An acidic helical surface poses a particular problem for a binder: its carboxylates are well solvated, and covering them costs energy unless new polar partners replace the water. This site on a YlbF family regulator from Actinomycetota mixes such groups with arginines, tyrosines and aliphatic side chains, so charge and shape must be matched locally.

The target sequence: MEDRFAEVIDRQLDLFEQQDRAFLRQLDEAERAYDEADREDAEEVYSRFQELVEHGTEALAEMRDSYASTLESDDADEYIAEFNQAVIDRMPRFGLEIEDA

The starting design, a 93-residue minibinder: MSEEEEEREEEEELARKLKPRALKFIKKFLRIIRKAGKLGYDPEVVAEFLAQAEALEAAVEAAELIPDVYYDYIFAHKELLKRFYRFVRAANS

Structure prediction before any mutation:
């Protein structure tokens, strides 16, 4: 994978984790609840977990698209591909659900 | 009307609410598995997860309106999703 935007992307993902620590703790707690849920509870717990995952993918997509809008179109396409792959590598539950640009 | 008939109607109503939720979960999982295939994860493993998720979808669509059946399928989906992400994390490490 190309590393052209790696430093910017690493800072972006570090910032996401720093600014959203309370959110990420809620997500971890919801994931544990889902992992431990009995069959009767799984539906509600999974719905909660998925709402948090969707919130995270929306925040990451907004961060990605905001930075991409400052780039010329060829650079933007390259950055988006590198960003999406970095999210897959670091945070696969967001990376496989994030919308492609 | 009998007590048994009231319980059956209440259970059927609950099952009618659970069915579309179970399908929503499984359809989302199918999209995630297909995306993993496009991203180049091991195609044999991806195909195995896809087949299992498709079997769950078909089972839910054909299921009787009994709440315990949908609880069982939602739980099966939970366990399959856990194995899928374990596979993804191992492939990424």
């Amino acid at each position: 994978m190309e590393d052209r935007f790696a430093e910017v992307i690493d800072r972006q993902l570090d910032l996401f984790e720093q600014q959203d620590r309370a959110f990420l703790r809620q997500l971890d707690e919801a994931e544990r609840a889902y992992d431990e849920a009995d069959r009767e509870d799984a539906e509600e717990v999974y719905s909660r977990f998925q709402e948090l995952v969707e919130h995270g993918t929306e925040a990451l997509a907004e961060m990605r698209d905001s930075y991409a809008s400052t780039l010329e179109s060829d650079d933007a396409d390259e950055y988006i591909a590198e960003f999406n792959q970095a999210v897959i590598d670091r945070m696969p539950r967001f990376g496989l659900e994030i919308e492609d640009a | 009307m009998s007590e048994e008939e009231e319980e059956r109607e209440e259970e059927e109503e609950l099952a009618r609410k659970l069915k579309p939720r179970a399908l929503k979960f499984i359809k989302k999982f199918l999209r995630i598995i297909r995306k993993a295939g496009k991203l180049g994860y091991d195609p044999e493993v991806v195909a195995e997860f896809l087949a299992q998720a498709e079997a769950l979808e078909a089972a839910v669509e054909a299921a009787e309106l009994i709440p315990d059946v949908y609880y069982d399928y939602i739980f099966a989906h939970k366990e399959l999703l856990k194995r899928f992400y374990r596979f993804v994390r191992a492939a990424n490490s």

Binding was never measured; all structures and outcomes here were computed by prediction. Each step mutated the baseline, meaning the best design so far.

## Step 1: H77I

The binder's His77, in helix 3, lay against target Tyr46. With H77I the ranking was essentially unchanged, and the baseline stood. Isoleucine only grazed the tyrosine, suggesting that hydrophobicity alone offered little here.

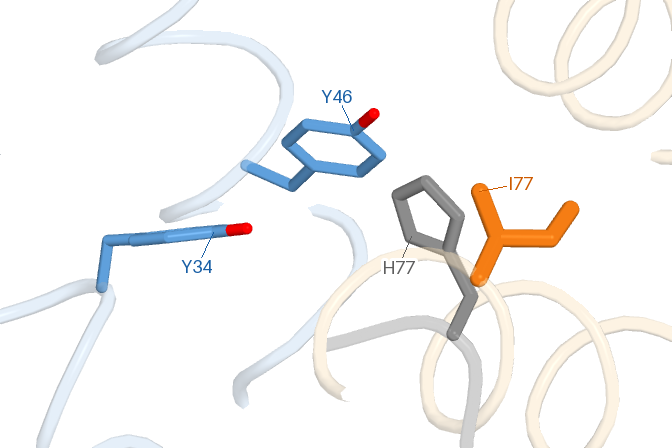
H77I, with the old side chain gray, the new one orange, and target Tyr34 and Tyr46 blue. Each close-up shows one of several predicted models, with close polar atoms joined by dashes; a bond that most other predictions lack is treated as absent in the text.

## Step 2: F25H+H77F

Phe25, in binder helix 1, touched target Glu43 and shared Tyr46 with His77. F25H+H77F came out far ahead in the prediction and became the baseline. His25 kept those contacts and added hydrogen bonds to target Glu43 and Ser47, while Phe77 rested on Tyr46. Satisfying the polar groups plausibly helped, although either mutation could have contributed.

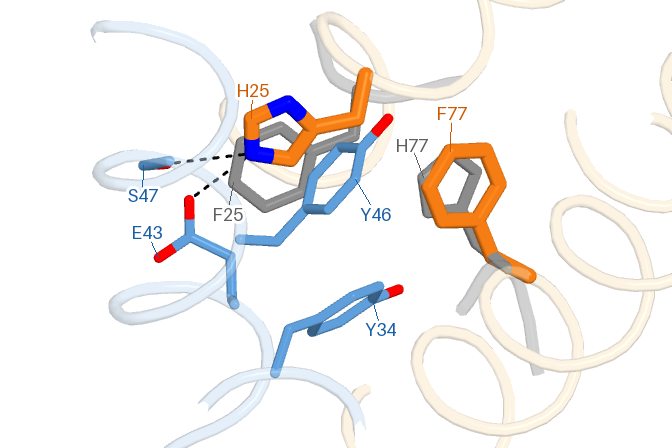
F25H+H77F beside target Tyr34, Glu43, Tyr46 and Ser47.

## Step 3: V88E

Val88, late in binder helix 3, contacted target Leu96. V88E ranked far lower, and the binder could not be placed reliably. A carboxylate probably made a poor neighbour for the nonpolar leucine.

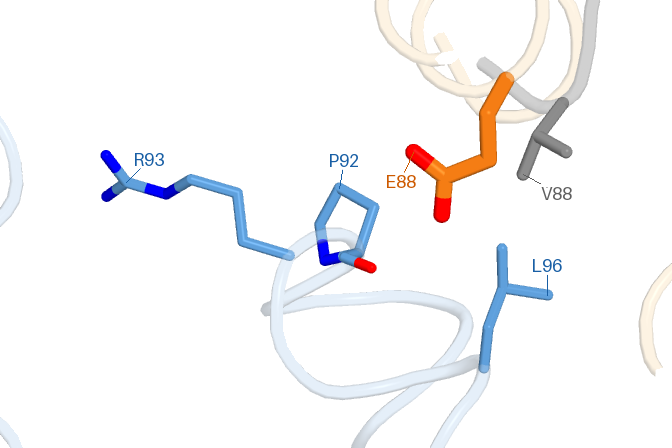
V88E near target Pro92, Arg93 and Leu96.

## Step 4: R21E+D72F

The binder's Arg21 (helix 1) and Asp72 (helix 3) formed salt bridges with target Glu43 and Arg39, respectively. Predicted affinity was much lower for R21E+D72F, with no dependable binding geometry. Removing both ion pairs and setting acid against acid was the likely cause.

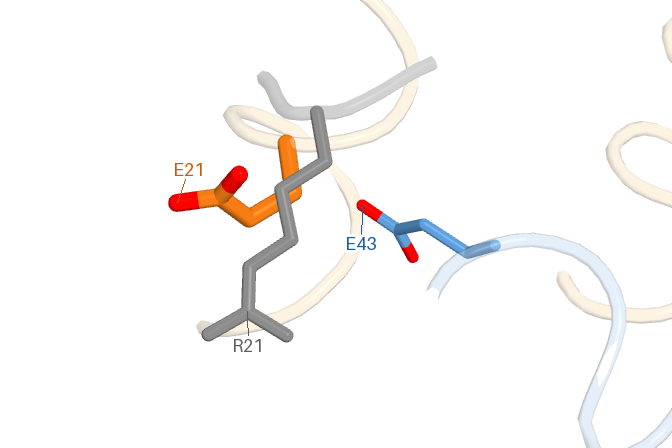
R21E beside target Glu43.

## Step 5: L18F+A36G

In binder helix 1, Leu18 had no persistent partner and Ala36 just brushed target Leu96. L18F+A36G was inferior by the score. Neither position gained contacts, and binder His25 lost its hold on target Ser47. Glycine may have loosened the helix, but the cause remained unclear.

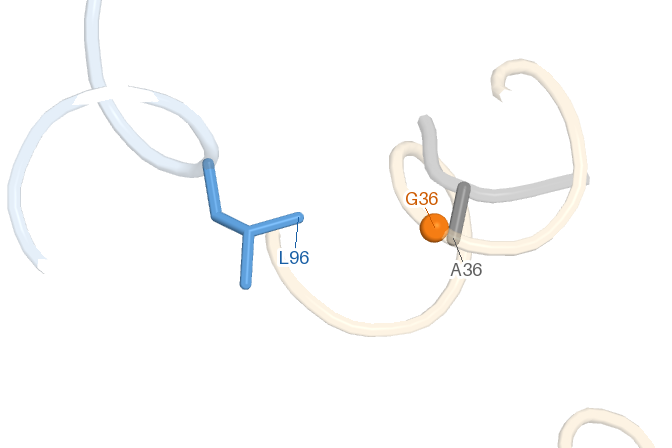
A36G near target Leu96.

## Step 6: Y71G

Tyr71, in binder helix 3, covered target Arg39 and Glu40. Y71G fell far behind in the prediction. Glycine scarcely reached Arg39, and binder Asp68 lost its salt bridge and backbone hydrogen bond to that arginine. The ring presumably supported this polar cluster.

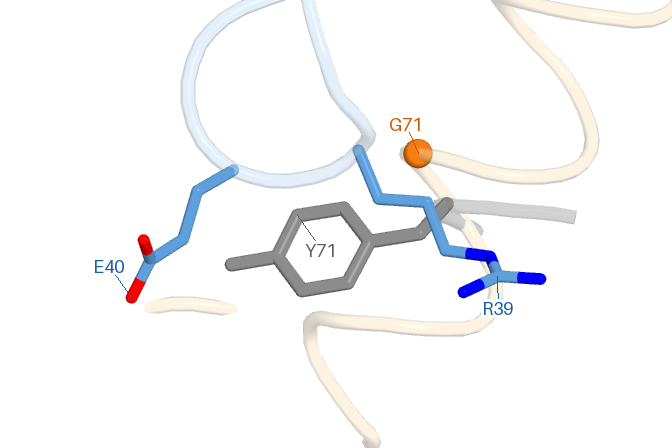
Y71G beside target Arg39 and Glu40.

## Step 7: K35F+D72Q

Lys35, in binder helix 1, touched target Leu96, hydrogen-bonded to the Ile98 backbone and paired with Asp100; binder Asp72 paired with target Arg39. K35F+D72Q ranked much lower and yielded no trustworthy complex. Neither replacement could form a salt bridge, a plausible reason for their joint cost.

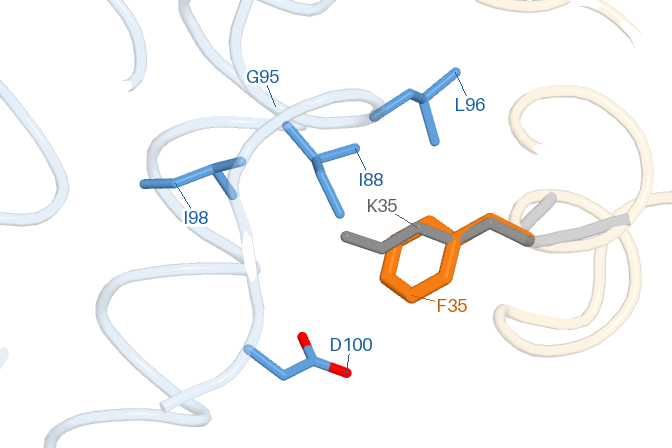
K35F laid onto the earlier design's pose, near target Leu96, Ile98 and Asp100.

## Step 8: F77D

The binder's Phe77 rested on target Tyr46. F77D lowered the predicted affinity. Aspartate kept that contact and added a hydrogen bond to the tyrosine, but binder His25 parted from target Glu43. The new bond apparently did not repay that loss and the cost of desolvating a charge.

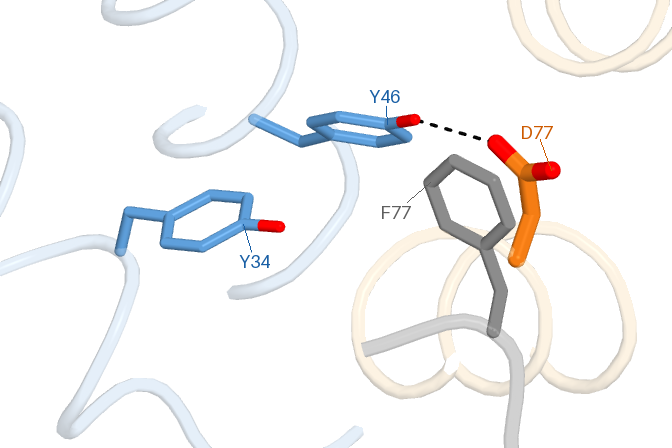
F77D beside target Tyr34 and Tyr46.

## Step 9: V88S

V88S replaced the binder valine that lay against target Leu96. The variant was far inferior by the score, and its placement was uncertain. Since neutral serine fared like glutamate, the loss of nonpolar packing seemed the common cause.

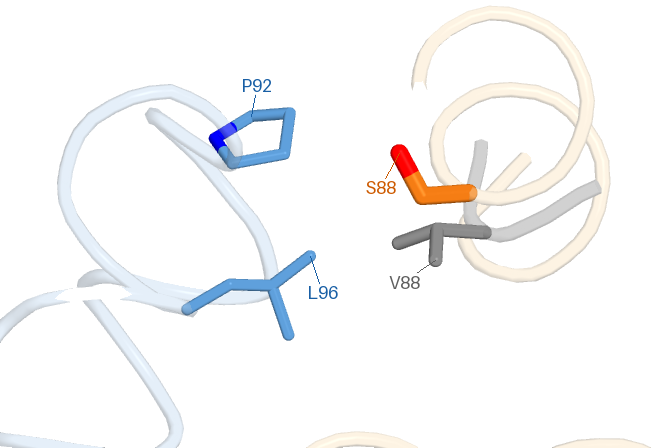
V88S near target Pro92 and Leu96.

## Step 10: F77W

F77W enlarged the binder ring that met target Tyr46. It ranked far below the baseline. Tryptophan still touched the tyrosine and no contacts were lost, so contacts did not explain the result; the indole may have been too bulky.

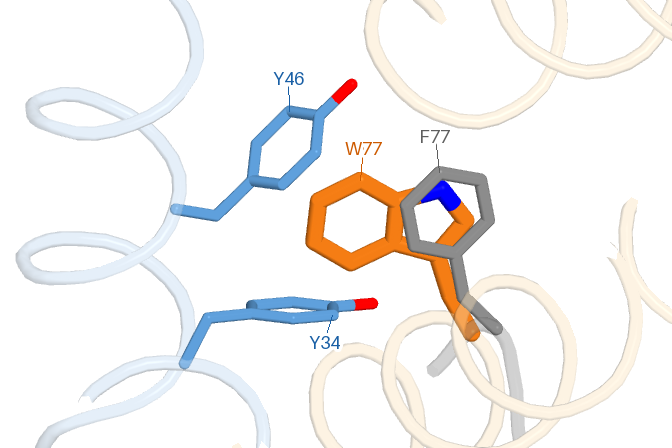
F77W beside target Tyr34 and Tyr46.

## Step 11: H25F+I66V

The binder's His25 hydrogen-bonded to target Glu43 and Ser47, whereas its loop residue Ile66 had no regular partner. H25F+I66V came out behind in the prediction. Phenylalanine retained packing with Glu43 and Tyr46 but neither hydrogen bond. As Val66 also stayed out of contact, losing histidine was the likelier cause.

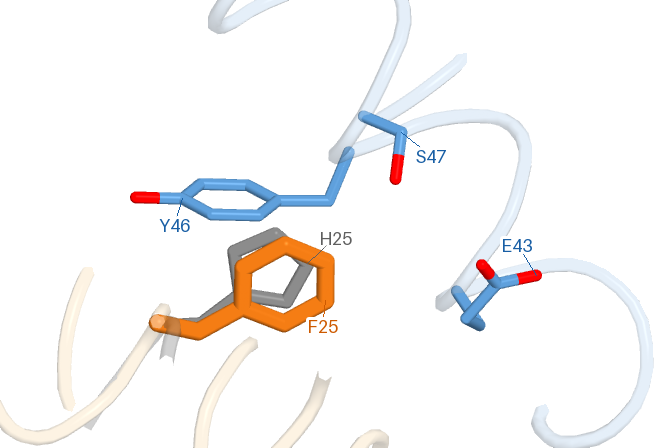
H25F among target Glu43, Tyr46 and Ser47.

## Step 12: Y41N+K82E

The binder's Tyr41 (loop) and Lys82 (helix 3) lightly touched target Ile88 and Asp35, respectively. Y41N+K82E had much lower predicted affinity. Asn41 made no lasting contact, Glu82 sat close to Asp35, and binder Asn92 lost its hydrogen bond to the Ile88 backbone. Repulsion between the acids probably contributed, perhaps alongside loss of the ring.

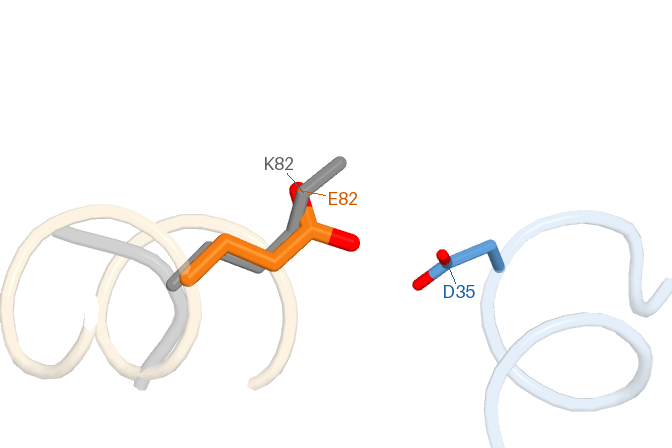
K82E beside target Asp35.

## Step 13: F75E

Phe75, in binder helix 3, had no consistent target contact in the baseline. F75E ranked higher and was carried forward. Glutamate settled against target Arg39. No salt bridge appeared, but an acid plausibly suited this cationic neighbour better than an unengaged ring.

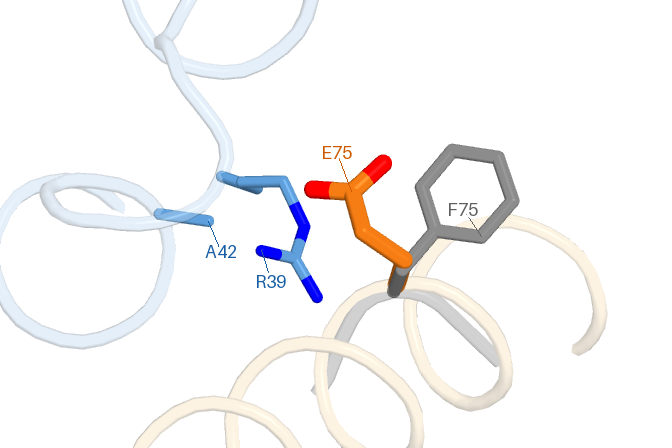
F75E near target Arg39 and Ala42.

## Step 14: L39N

The binder's loop residue Leu39 leaned on target Ile88. L39N was superior by the score and joined the baseline. Asparagine kept the contact, and binder Tyr41 now shared it. Binder Lys35 gained a hydrogen bond to the target's Gly95 backbone and a salt bridge with Asp100, while binder Lys28 lost its bond to target Gln50. The benefit may have come indirectly, through adjustment of the loop.

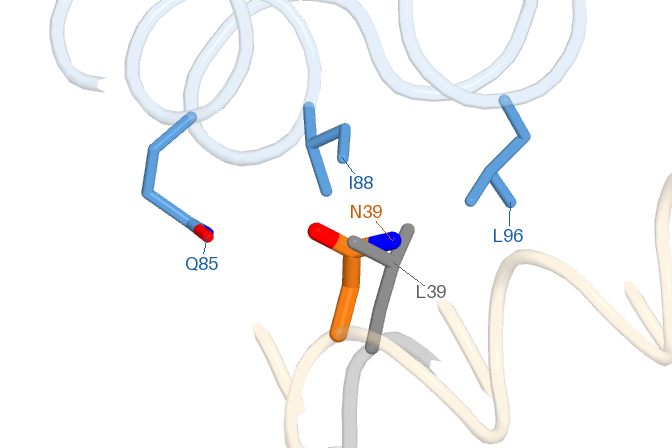
L39N near target Gln85, Ile88 and Leu96.

## Step 15: K78F+Y85W

In binder helix 3, Lys78 hydrogen-bonded to the backbone of target Tyr34 and Asp35, and Tyr85 lay on target Arg93. K78F+Y85W came out about level and was not kept. Phe78 contacted target Tyr34, Ala42 and Tyr46, while Trp85 spanned Pro92, Arg93 and Leu96. Wider packing may have offset the lost hydrogen bonds.

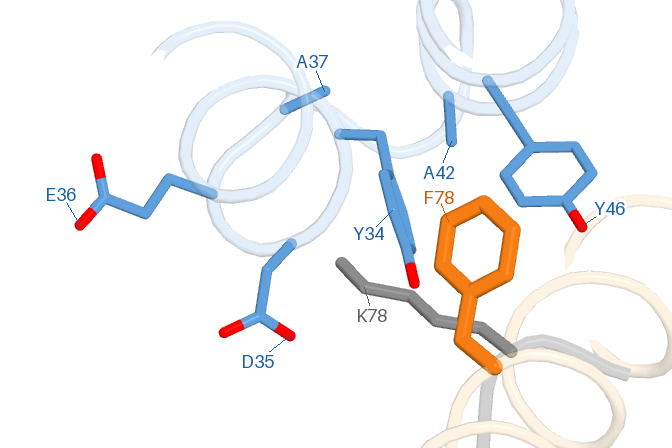
K78F among target Tyr34, Asp35, Ala42 and Tyr46.

## Step 16: K82H+Y85V

Binder Lys82 now formed a salt bridge with target Asp35, and binder Tyr85 still met Arg93. K82H+Y85V ranked far lower, without a credible docked arrangement. Loss of the charge, the broad ring or both could have been responsible.

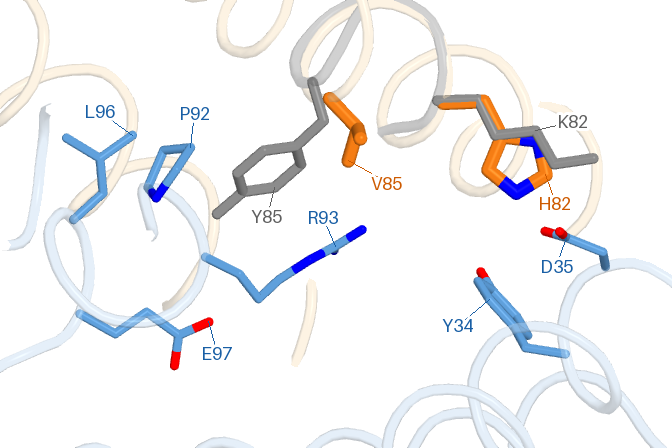
K82H+Y85V laid onto the earlier design's pose, near target Asp35, Arg93 and Leu96.

## Step 17: R89Q

Arg89, in binder helix 3, stood near the like charge of target Arg93. R89Q left predicted affinity about the same, and the baseline was retained. Glutamine found no stable partner, and any repulsion it relieved was probably weak.

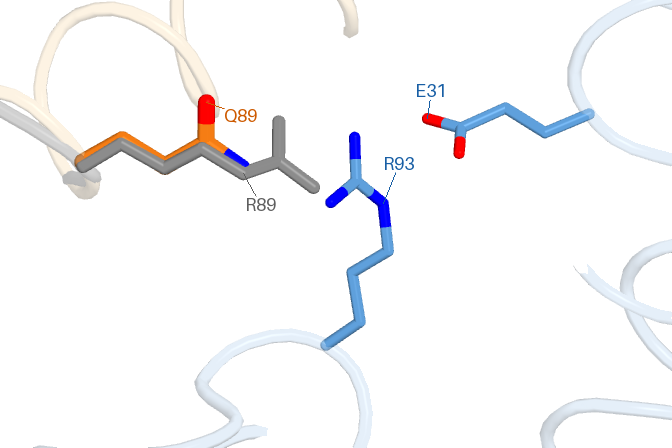
R89Q with target Glu31 and Arg93.

## Step 18: N39D+Y85L

The binder's Asn39 and Tyr85 touched target Ile88 and Arg93, respectively. N39D+Y85L finished far behind in the prediction, leaving the binding mode unresolved. This again hinted that position 85 preferred an aromatic ring, although a charge beside Ile88 could also have been costly.

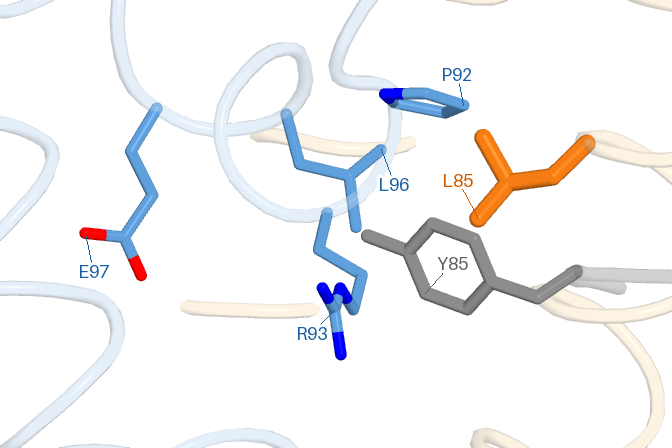
Y85L near target Pro92, Arg93, Leu96 and Glu97.

## Step 19: E75D

E75D shortened the binder acid that lay against target Arg39. It ranked about equally and was not adopted. Aspartate formed a salt bridge with Arg39 while binder Asp68 lost its backbone hydrogen bond there, possibly an even exchange.

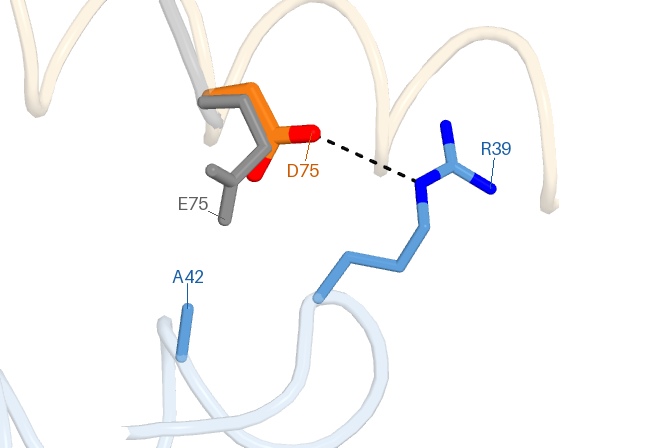
E75D near target Arg39 and Ala42.

## The resulting interface

The best design came from step 14, carried F25H+L39N+F75E+H77F, and ranked far higher than the start.

Its sequence: MSEEEEEREEEEELARKLKPRALKHIKKFLRIIRKAGKNGYDPEVVAEFLAQAEALEAAVEAAELIPDVYYDYIEAFKELLKRFYRFVRAANS

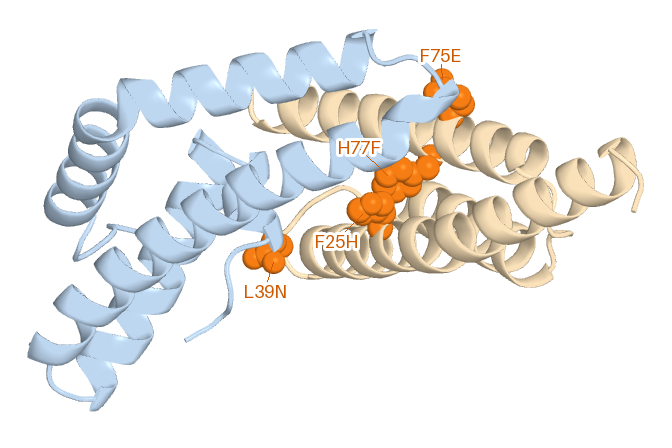
The final complex, with the target pale blue, the binder pale orange and the mutated side chains as orange spheres.

At the centre of the site, the predictions favored a ring able to hydrogen-bond at binder position 25, facing target Glu43 and Ser47, and phenylalanine at 77 against Tyr46. Around target Arg39 they favored the binder's Tyr71 and an acid of either length at 75, alongside Asp68 and Asp72. Toward target Ile88, Arg93 and Leu96, the preferred binder residues were asparagine at 39, probably an aromatic at 85, and nonpolar valine at 88.

The binder's Arg21, Lys35 and Lys82 met target acids and appeared worth keeping positive, though each was changed only alongside another mutation. The predictions disfavored polar side chains at binder position 88, glycine at 71, aspartate or tryptophan at 77, and mutation pairs that set acid against acid.